# A nanobody against a Thiotrichaceae prolyl isomerase

Let's begin with a tryptophan, the only one in our target, a peptidyl-prolyl cis-trans isomerase from Thiotrichaceae. It sits on a strand, in a site that mixes aromatic and aliphatic side chains with acidic ones.

Here is the target: MHRTIQNNSQIRWRYRLLLANGELFEANENEQGDTLHLGQDEIHPNLESVLPGLSEGEEVRFLISAEEAFGARDSDAIQTLSLSGFPGNQTPQPDQIISFTLPSGQEVPGHIMAVSADSVTVDFNHPLAGHNIVLEVEILEILE

And here is our starting nanobody: EVQLVESGGGLVQAGGSLRLSCVASGIALYYGKNAWYRQPPGNERDWVATIGFIFNSYADSVKGRFTVSRDNAKNTLYLQMNSLEPEDTATYYCWDYERGIWGQGTLVTVSS

Here is the predicted structure of the unmutated complex.
Amino acid sequence: MHRTIQNNSQIRWRYRLLLANGELFEANENEQGDTLHLGQDEIHPNLESVLPGLSEGEEVRFLISAEEAFGARDSDAIQTLSLSGFPGNQTPQPDQIISFTLPSGQEVPGHIMAVSADSVTVDFNHPLAGHNIVLEVEILEILE
Amino acid sequence: EVQLVESGGGLVQAGGSLRLSCVASGIALYYGKNAWYRQPPGNERDWVATIGFIFNSYADSVKGRFTVSRDNAKNTLYLQMNSLEPEDTATYYCWDYERGIWGQGTLVTVSS
């Protein structure tokens, strides 16, 4: 009998989330597989929807467009800030993700794009916004 | 300075609940992969749960009882612990995979 994943299945699986350029963004914690209960908010819903219908032992690669994954980038979310606004003992470095405090008191993550003598260019977009992604999946076991 | 600071530990009766917090400073947790570990008295540090960007995973011993979450606006990682058992007694640590740093830990004691 050929069991397939249902909307509430419990599975053991491996995954790799890659950017289109091949850069690894995230993989499962246990290289021998992790348990996933579908329908229990354990996996991002945009990615969970690709799993029903897969069979035990199946290896699949999904190409997911930016629009279907995490959306488009907003160019207005890329801002240049004064370097004087950063903690005095640390100069931000390109590619760091650091927390910024808005005037409202809310903290938001920002990706450091560039650092100059007196300014820093920061991208406040969702980290996966604007990226086509590849989700590589291996279904090791369908537990129920 | 980059730091992770755990809080919310304490003494609780079996069957009870606690919520642990891990507040980050100097780094943003939103983008990263983070975990909770625990060290029972006299034992090694054991993995408890990991929160990733797309997938949260749990050790078999806590699955269904513990939930990991993150509040981006507060730059804080949480561990909600329900249906606690004496075997859950441990010092709980927050871990950041990207920077390779630990918090100082918060002690949880579960009495029968």

The structures are computed, and the effect of each change is inferred from those predictions rather than measured. Numbering runs sequentially along each chain, with no antibody scheme, and residues are the binder's unless I assign them to the target.

At the outset, CDR2 lays Phe53, Ile54 and Phe55 across the site, with Phe55 against that tryptophan, target Trp13. CDR1 rests on target Ile97, Pro109 and Pro127, and reaches target Glu29 through Lys33. Each candidate is made from, and compared with, the best design so far, which I'll call the reference.

(1) The Asn56Lys+Gly100Lys variant is predicted to be a stronger binder than the starting design. In CDR2, Lys56 keeps the backbone hydrogen bond to target Glu42, settles against that residue and adds a salt bridge to target Asp41. Position 100, in CDR3, makes no lasting contact before or after. A positive charge beside an acidic loop makes sense, though this pair alone cannot assign the credit. Both changes go forward.

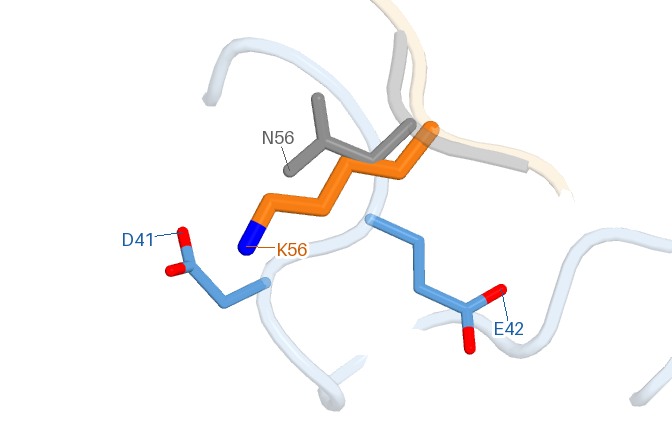
Asn56Lys, with the old side chain in gray, the new one in orange, and target Asp41 and Glu42 in blue. Throughout, dashed lines are the polar contacts of just the one model drawn; the description keeps to bonds found in a majority of the models.

(2) For Ser57Tyr, predicted binding deteriorates sharply. The small CDR2 serine lies against target Asp34, and with tyrosine there the binder cannot be placed reliably. Perhaps the ring has too little room, but we have no trustworthy contacts to check that against. Ser57 stays.

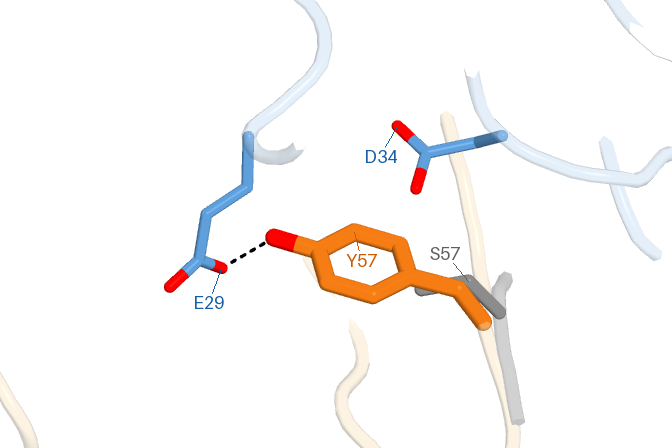
Ser57Tyr, with target Glu29 and Asp34.

(3) For Phe53Glu, we'd expect stronger binding than the reference's. This CDR2 position gives up contact with target Phe70 and Leu128, but still touches target Phe25 and His126 and keeps its backbone hydrogen bond to target Glu26. The glutamate adds a hydrogen bond to target His126, and the backbone of Phe55 gains one to target Glu26. This spot seems not to need a large ring. Glu53 joins the reference.

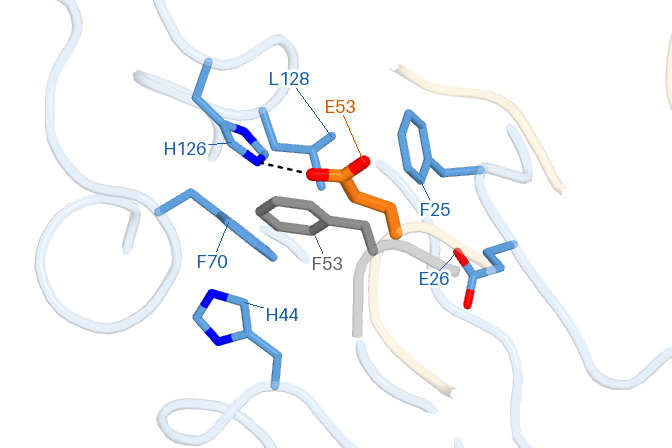
Phe53Glu, with target Phe25, Glu26, Phe70, His126 and Leu128.

(4) Lys33Arg+Gly52Asn is predicted to underperform the reference. In CDR1, arginine preserves the salt bridge to target Glu29 but loses lysine's hydrogen bond to the backbone of target Ala27. In CDR2, Asn52 bonds to target Tyr15 and presses against target Glu26, while Phe55 loses its backbone bond to that glutamate. The new contacts may not repay the lost ones, and we keep neither change.

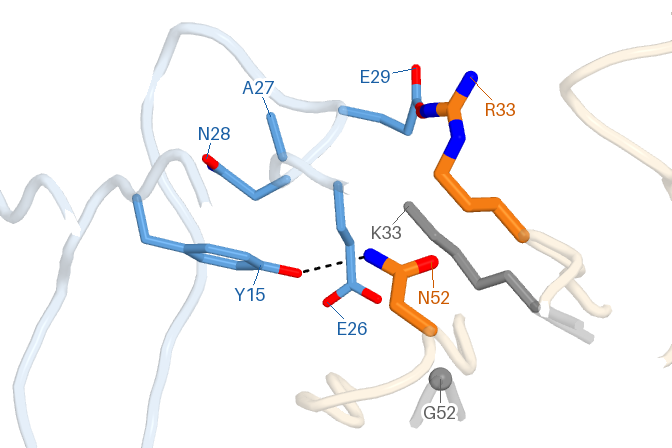
Lys33Arg+Gly52Asn, with target Tyr15, Glu26, Ala27 and Glu29.

(5) The Lys56Asn variant is modelled as a weaker binder than the reference. This reversal leaves Lys100 in place, so it isolates position 56. Both residues make the backbone bond to target Glu42, and the earlier salt bridge to target Asp41 is not evident in the current reference. Lysine's advantage may therefore be a general attraction to the acidic loop. We keep Lys56.

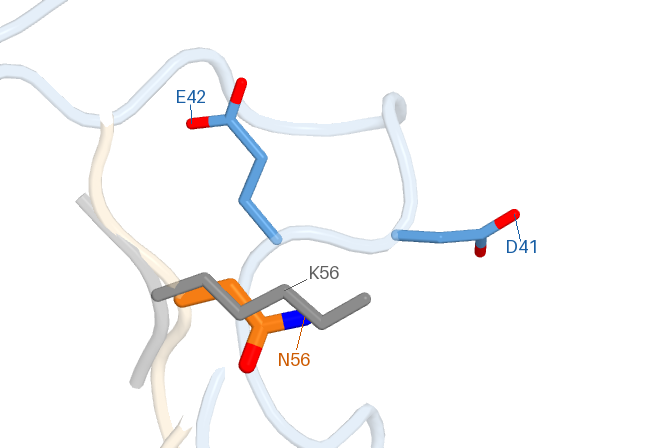
Lys56Asn, with target Asp41 and Glu42.

(6) For Glu53Lys+Tyr58Trp, computed binding falls steeply. Lys53 loses contact with target His126, including the hydrogen bond, and lies against target Phe25 and Glu26. Further along CDR2, tryptophan touches target Glu42 just as tyrosine did. The charge reversal is the more visible suspect, but the larger ring could also contribute. Neither goes forward.

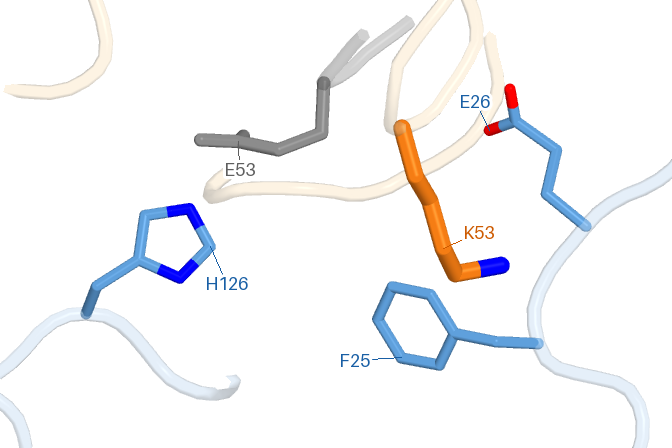
Glu53Lys, with target Phe25, Glu26 and His126.

(7) For Phe55Met+Tyr58Lys, we'd expect far weaker binding than the reference's. Methionine reaches the same target residues as phenylalanine, Trp13, Tyr15, Asp34 and Leu36, though a flexible chain may fill the space less well than a flat ring. Lys58 lets go of target Glu42, and Glu53 no longer nestles against target His126. Either change could be responsible, and both are dropped.

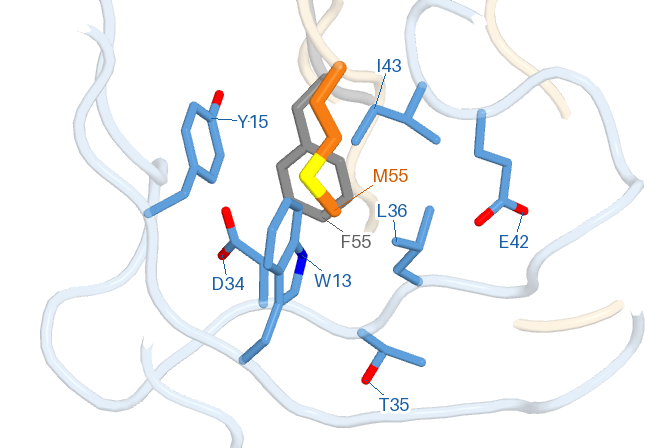
Phe55Met, with target Trp13, Tyr15, Asp34 and Leu36.

(8) Asn34Met+Phe55Arg falls far short of the reference in predicted binding. Position 34, in CDR1, has no stable contact either way. Arg55 gains a salt bridge to target Glu42 and hydrogen bonds to the target backbone, but leaves target Trp13 and Asp34. Polar bonds appear to be a poor substitute for aromatic packing here, although Met34 could also disturb the binder itself. The reference stands.

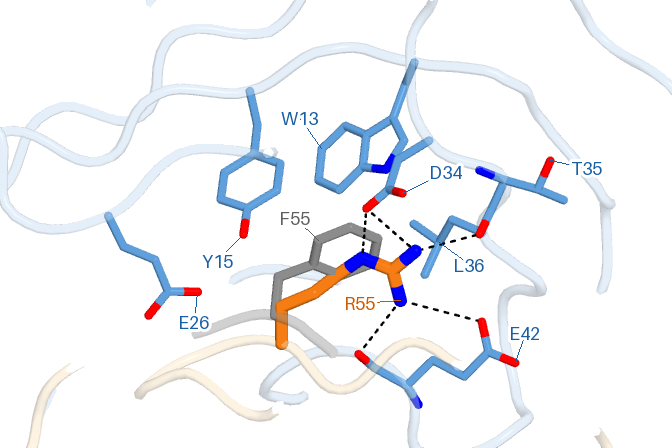
Phe55Arg, with target Trp13, Tyr15, Thr35 and Glu42.

(9) The Leu29Ile variant is predicted to bind about as well as the reference. Neither side chain at this CDR1 position steadily engages the target, so moving the branch point of a hydrophobic residue plausibly matters little. We stay with leucine.

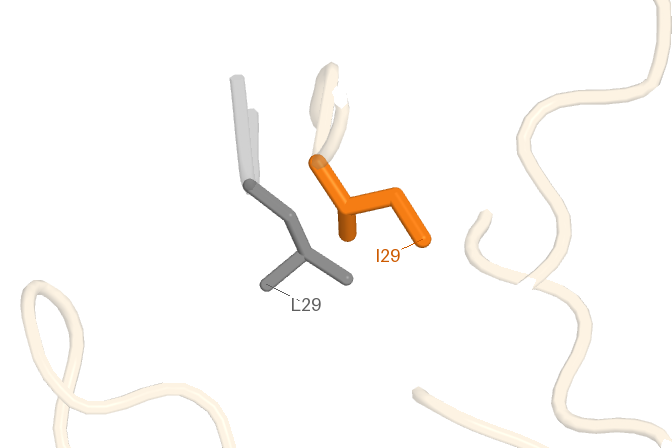
Leu29Ile, with no target residue near enough to draw.

(10) For Tyr30His, modelled binding persists essentially unchanged. The CDR1 tyrosine rests on target Pro109, whereas the smaller histidine finds no regular partner. Rings often stack well on proline, but this particular contact looks dispensable. Tyr30 remains in the reference.

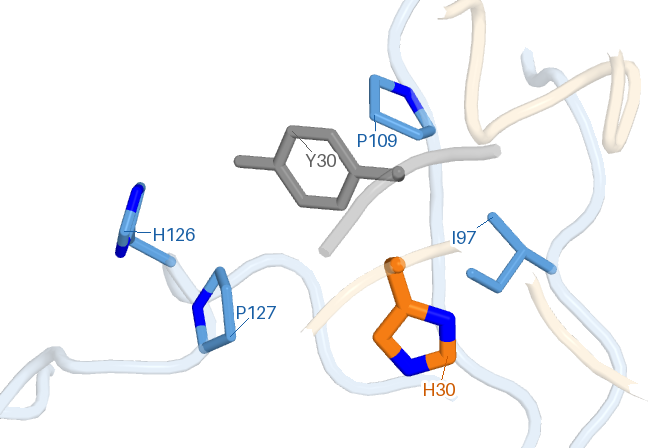
Tyr30His, with target Ile97, Pro109, His126 and Pro127.

(11) For Ile54Thr+Phe55Tyr, we'd expect much weaker binding. Ile54 sits among target Tyr15, Leu17, His44 and Leu47, and threonine stays in that pocket, adding hydrogen bonds to target Tyr15 and Glu26. Tyr55, however, loses target Trp13, Asp34 and Leu36. Each change brings a hydroxyl into largely hydrophobic surroundings, where shedding water may cost more than new bonds return. We keep neither.

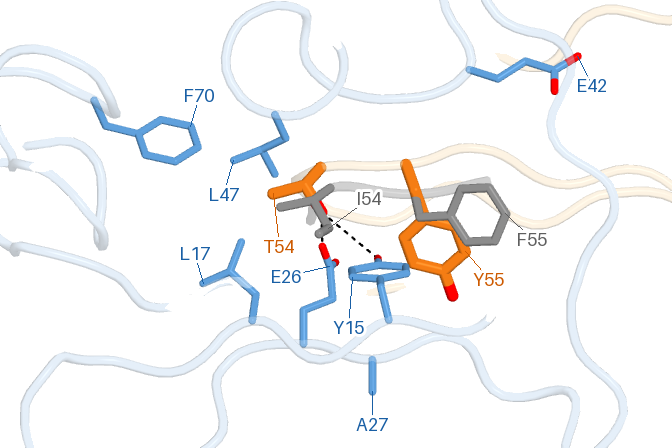
Ile54Thr+Phe55Tyr, with target Tyr15, Leu17, Glu26 and Leu47.

(12) Glu53Tyr+Tyr97Arg is computed to trail the reference. Tyr53 reaches target Pro127 but lacks the hydrogen bond to target His126. In CDR3, Arg97 forms a salt bridge with target Glu29, while Lys33 loses its close packing there. The ring at 53 may fit less well, or the positive side chains may compete for one partner. Both changes are set aside.

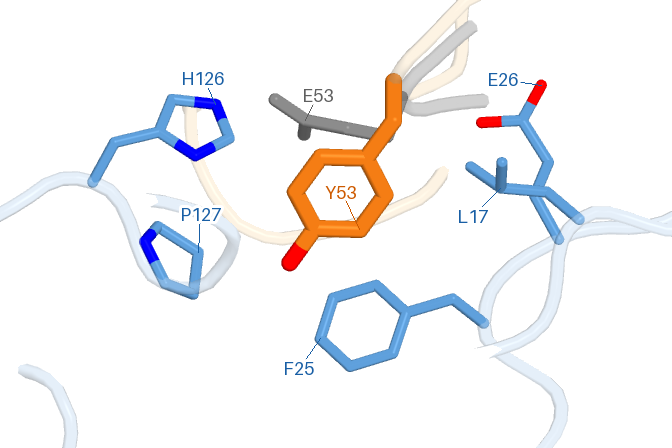
Glu53Tyr, with target Phe25, His126 and Pro127.

(13) The Glu53Arg+Phe55His variant is predicted to be a far weaker binder. Arg53 holds on to target Phe25 but loses target His126, as lysine did. His55 still meets target Trp13 and Tyr15, but this smaller, more polar ring misses target Leu36. Either loss could matter, and the reference is unchanged.

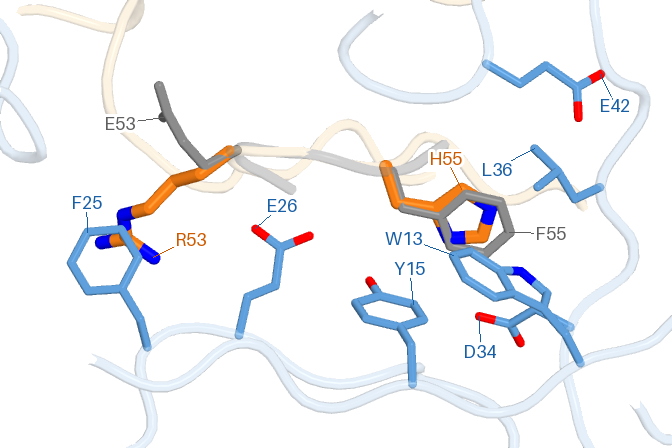
Glu53Arg+Phe55His, with target Trp13, Tyr15, Phe25 and Leu36.

(14) For Glu53Val+Tyr97Phe, predicted binding holds roughly steady. Phe97 leans on target Glu29 as tyrosine did. Val53 retains target Phe25 and the backbone bond to target Glu26, but loses target His126. So unless Phe97 compensates, the histidine bond is not essential, and part of glutamate's advantage over phenylalanine may be its smaller size. We retain Glu53 and Tyr97.

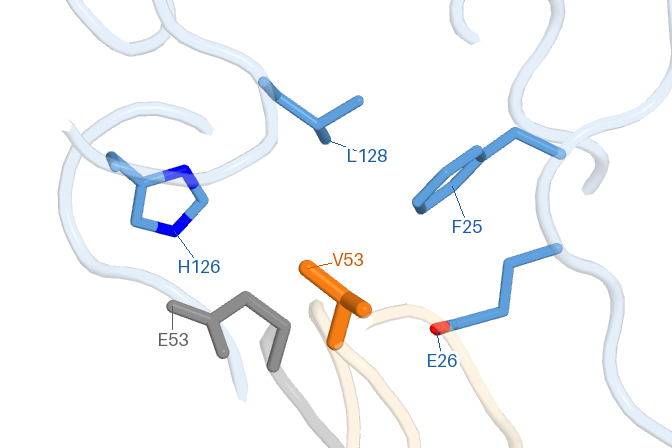
Glu53Val, with target Phe25, Glu26 and His126.

(15) For Ile54Leu+Phe55Thr, we'd expect weaker binding than the reference's. Leucine preserves the backbone bonds and much of the hydrophobic packing at 54. Thr55 hydrogen-bonds to target Tyr15 but no longer reaches target Trp13, Asp34 or Leu36, and Ser57 also slips off target Asp34. The missing ring is a plausible cause, though it isn't isolated. Neither change is kept.

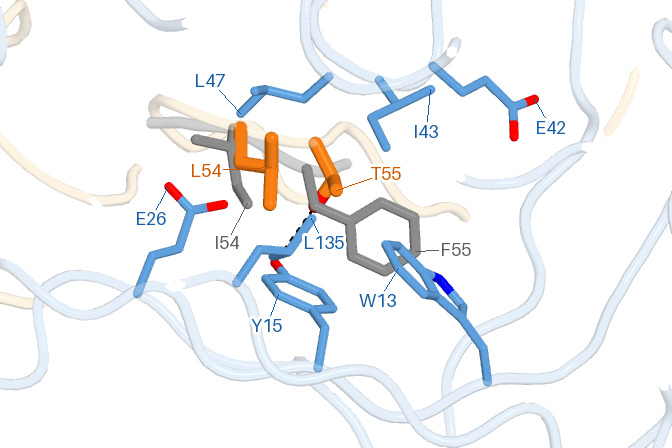
Ile54Leu+Phe55Thr, with target Trp13, Tyr15, Ile43 and Leu47.

(16) Tyr30Asp about matches the reference in computed binding. Aspartate still touches target Pro109, despite being short and charged. As with histidine, the position appears tolerant, and with no clear gain the reference stays.

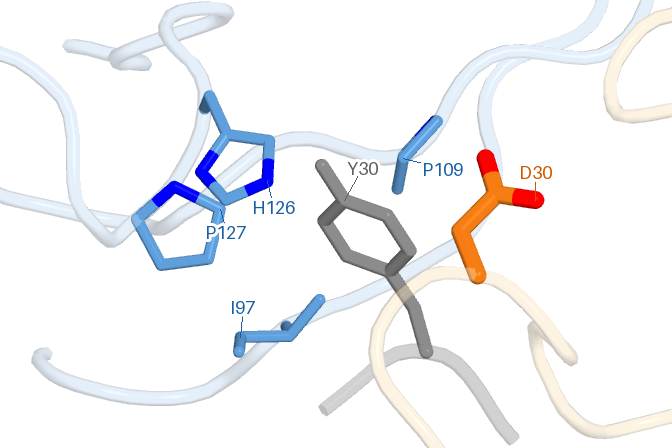
Tyr30Asp, with target Ile97, Pro109 and Pro127.

(17) The Tyr30Leu+Lys56His variant is modelled as a weaker binder. Leu30 maintains the contact with target Pro109. His56 keeps the backbone bond to target Glu42 and even adds a hydrogen bond to the backbone of target Asp41. But histidine is mostly neutral, so losing the positive charge would explain both this result and Lys56Asn. We take neither change.

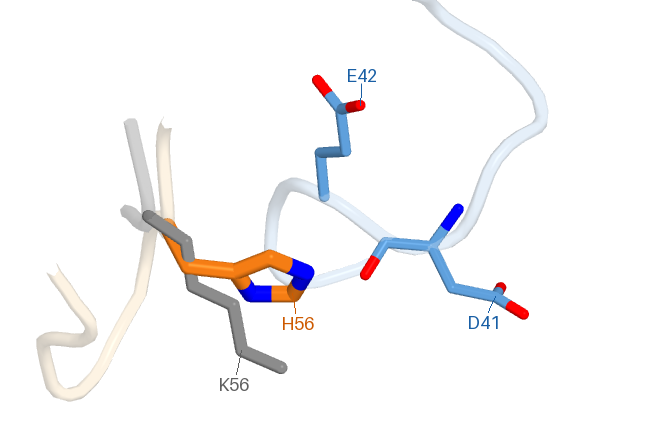
Lys56His, with target Asp41 and Glu42.

(18) For Tyr30Ala+Arg99Asn, predicted binding improves. Alanine's methyl group is enough to touch target Pro109, while position 99, in CDR3, has no persistent contact in either the reference or the candidate. The contacts don't explain the gain, and we can't say which change supplies it. Both go forward.

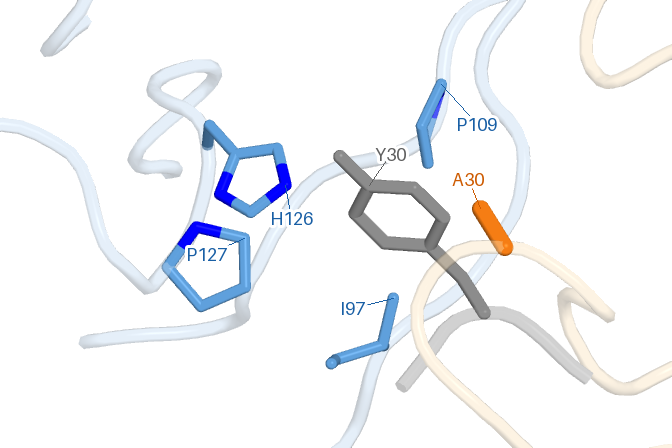
Tyr30Ala, with target Ile97, Pro109 and Pro127.

Our best design, then, carries Tyr30Ala+Phe53Glu+Asn56Lys+Arg99Asn+Gly100Lys. It is predicted to bind far better than the start, and its interface is modelled with confidence.

Here is its sequence: EVQLVESGGGLVQAGGSLRLSCVASGIALAYGKNAWYRQPPGNERDWVATIGEIFKSYADSVKGRFTVSRDNAKNTLYLQMNSLEPEDTATYYCWDYENKIWGQGTLVTVSS

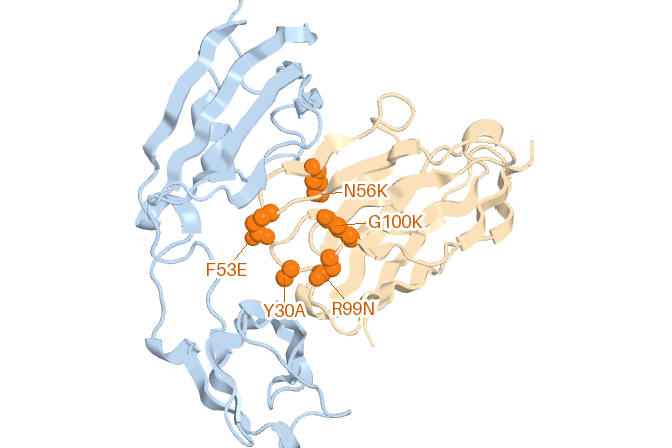
The final complex, with the target in pale blue, the binder in pale orange and the side chains that differ from the start as orange spheres.

So what does this target want? The predictions favor a hydrophobic centre in CDR2, with Ile54 against target Tyr15, Leu17 and Leu47, and Phe55 against target Trp13, Tyr15 and Leu36. Backbone hydrogen bonds to target Glu26, Glu42 and His44 hold the loop in place. Every candidate that replaces Phe55 is predicted to bind less well, though each also carries another change.

Around that centre, they favor lysine at 56 beside the acidic loop, a small serine at 57, and glutamate at 53, where valine also seems tolerated. In CDR1, they support keeping Lys33 paired with target Glu29, while position 30 accepts quite different side chains.

They argue against tyrosine at 57, losing the charge at 56, and rings or, less certainly, long positive side chains at 53. They also caution against trading the hydrophobic packing at 54 and 55 for extra polar bonds.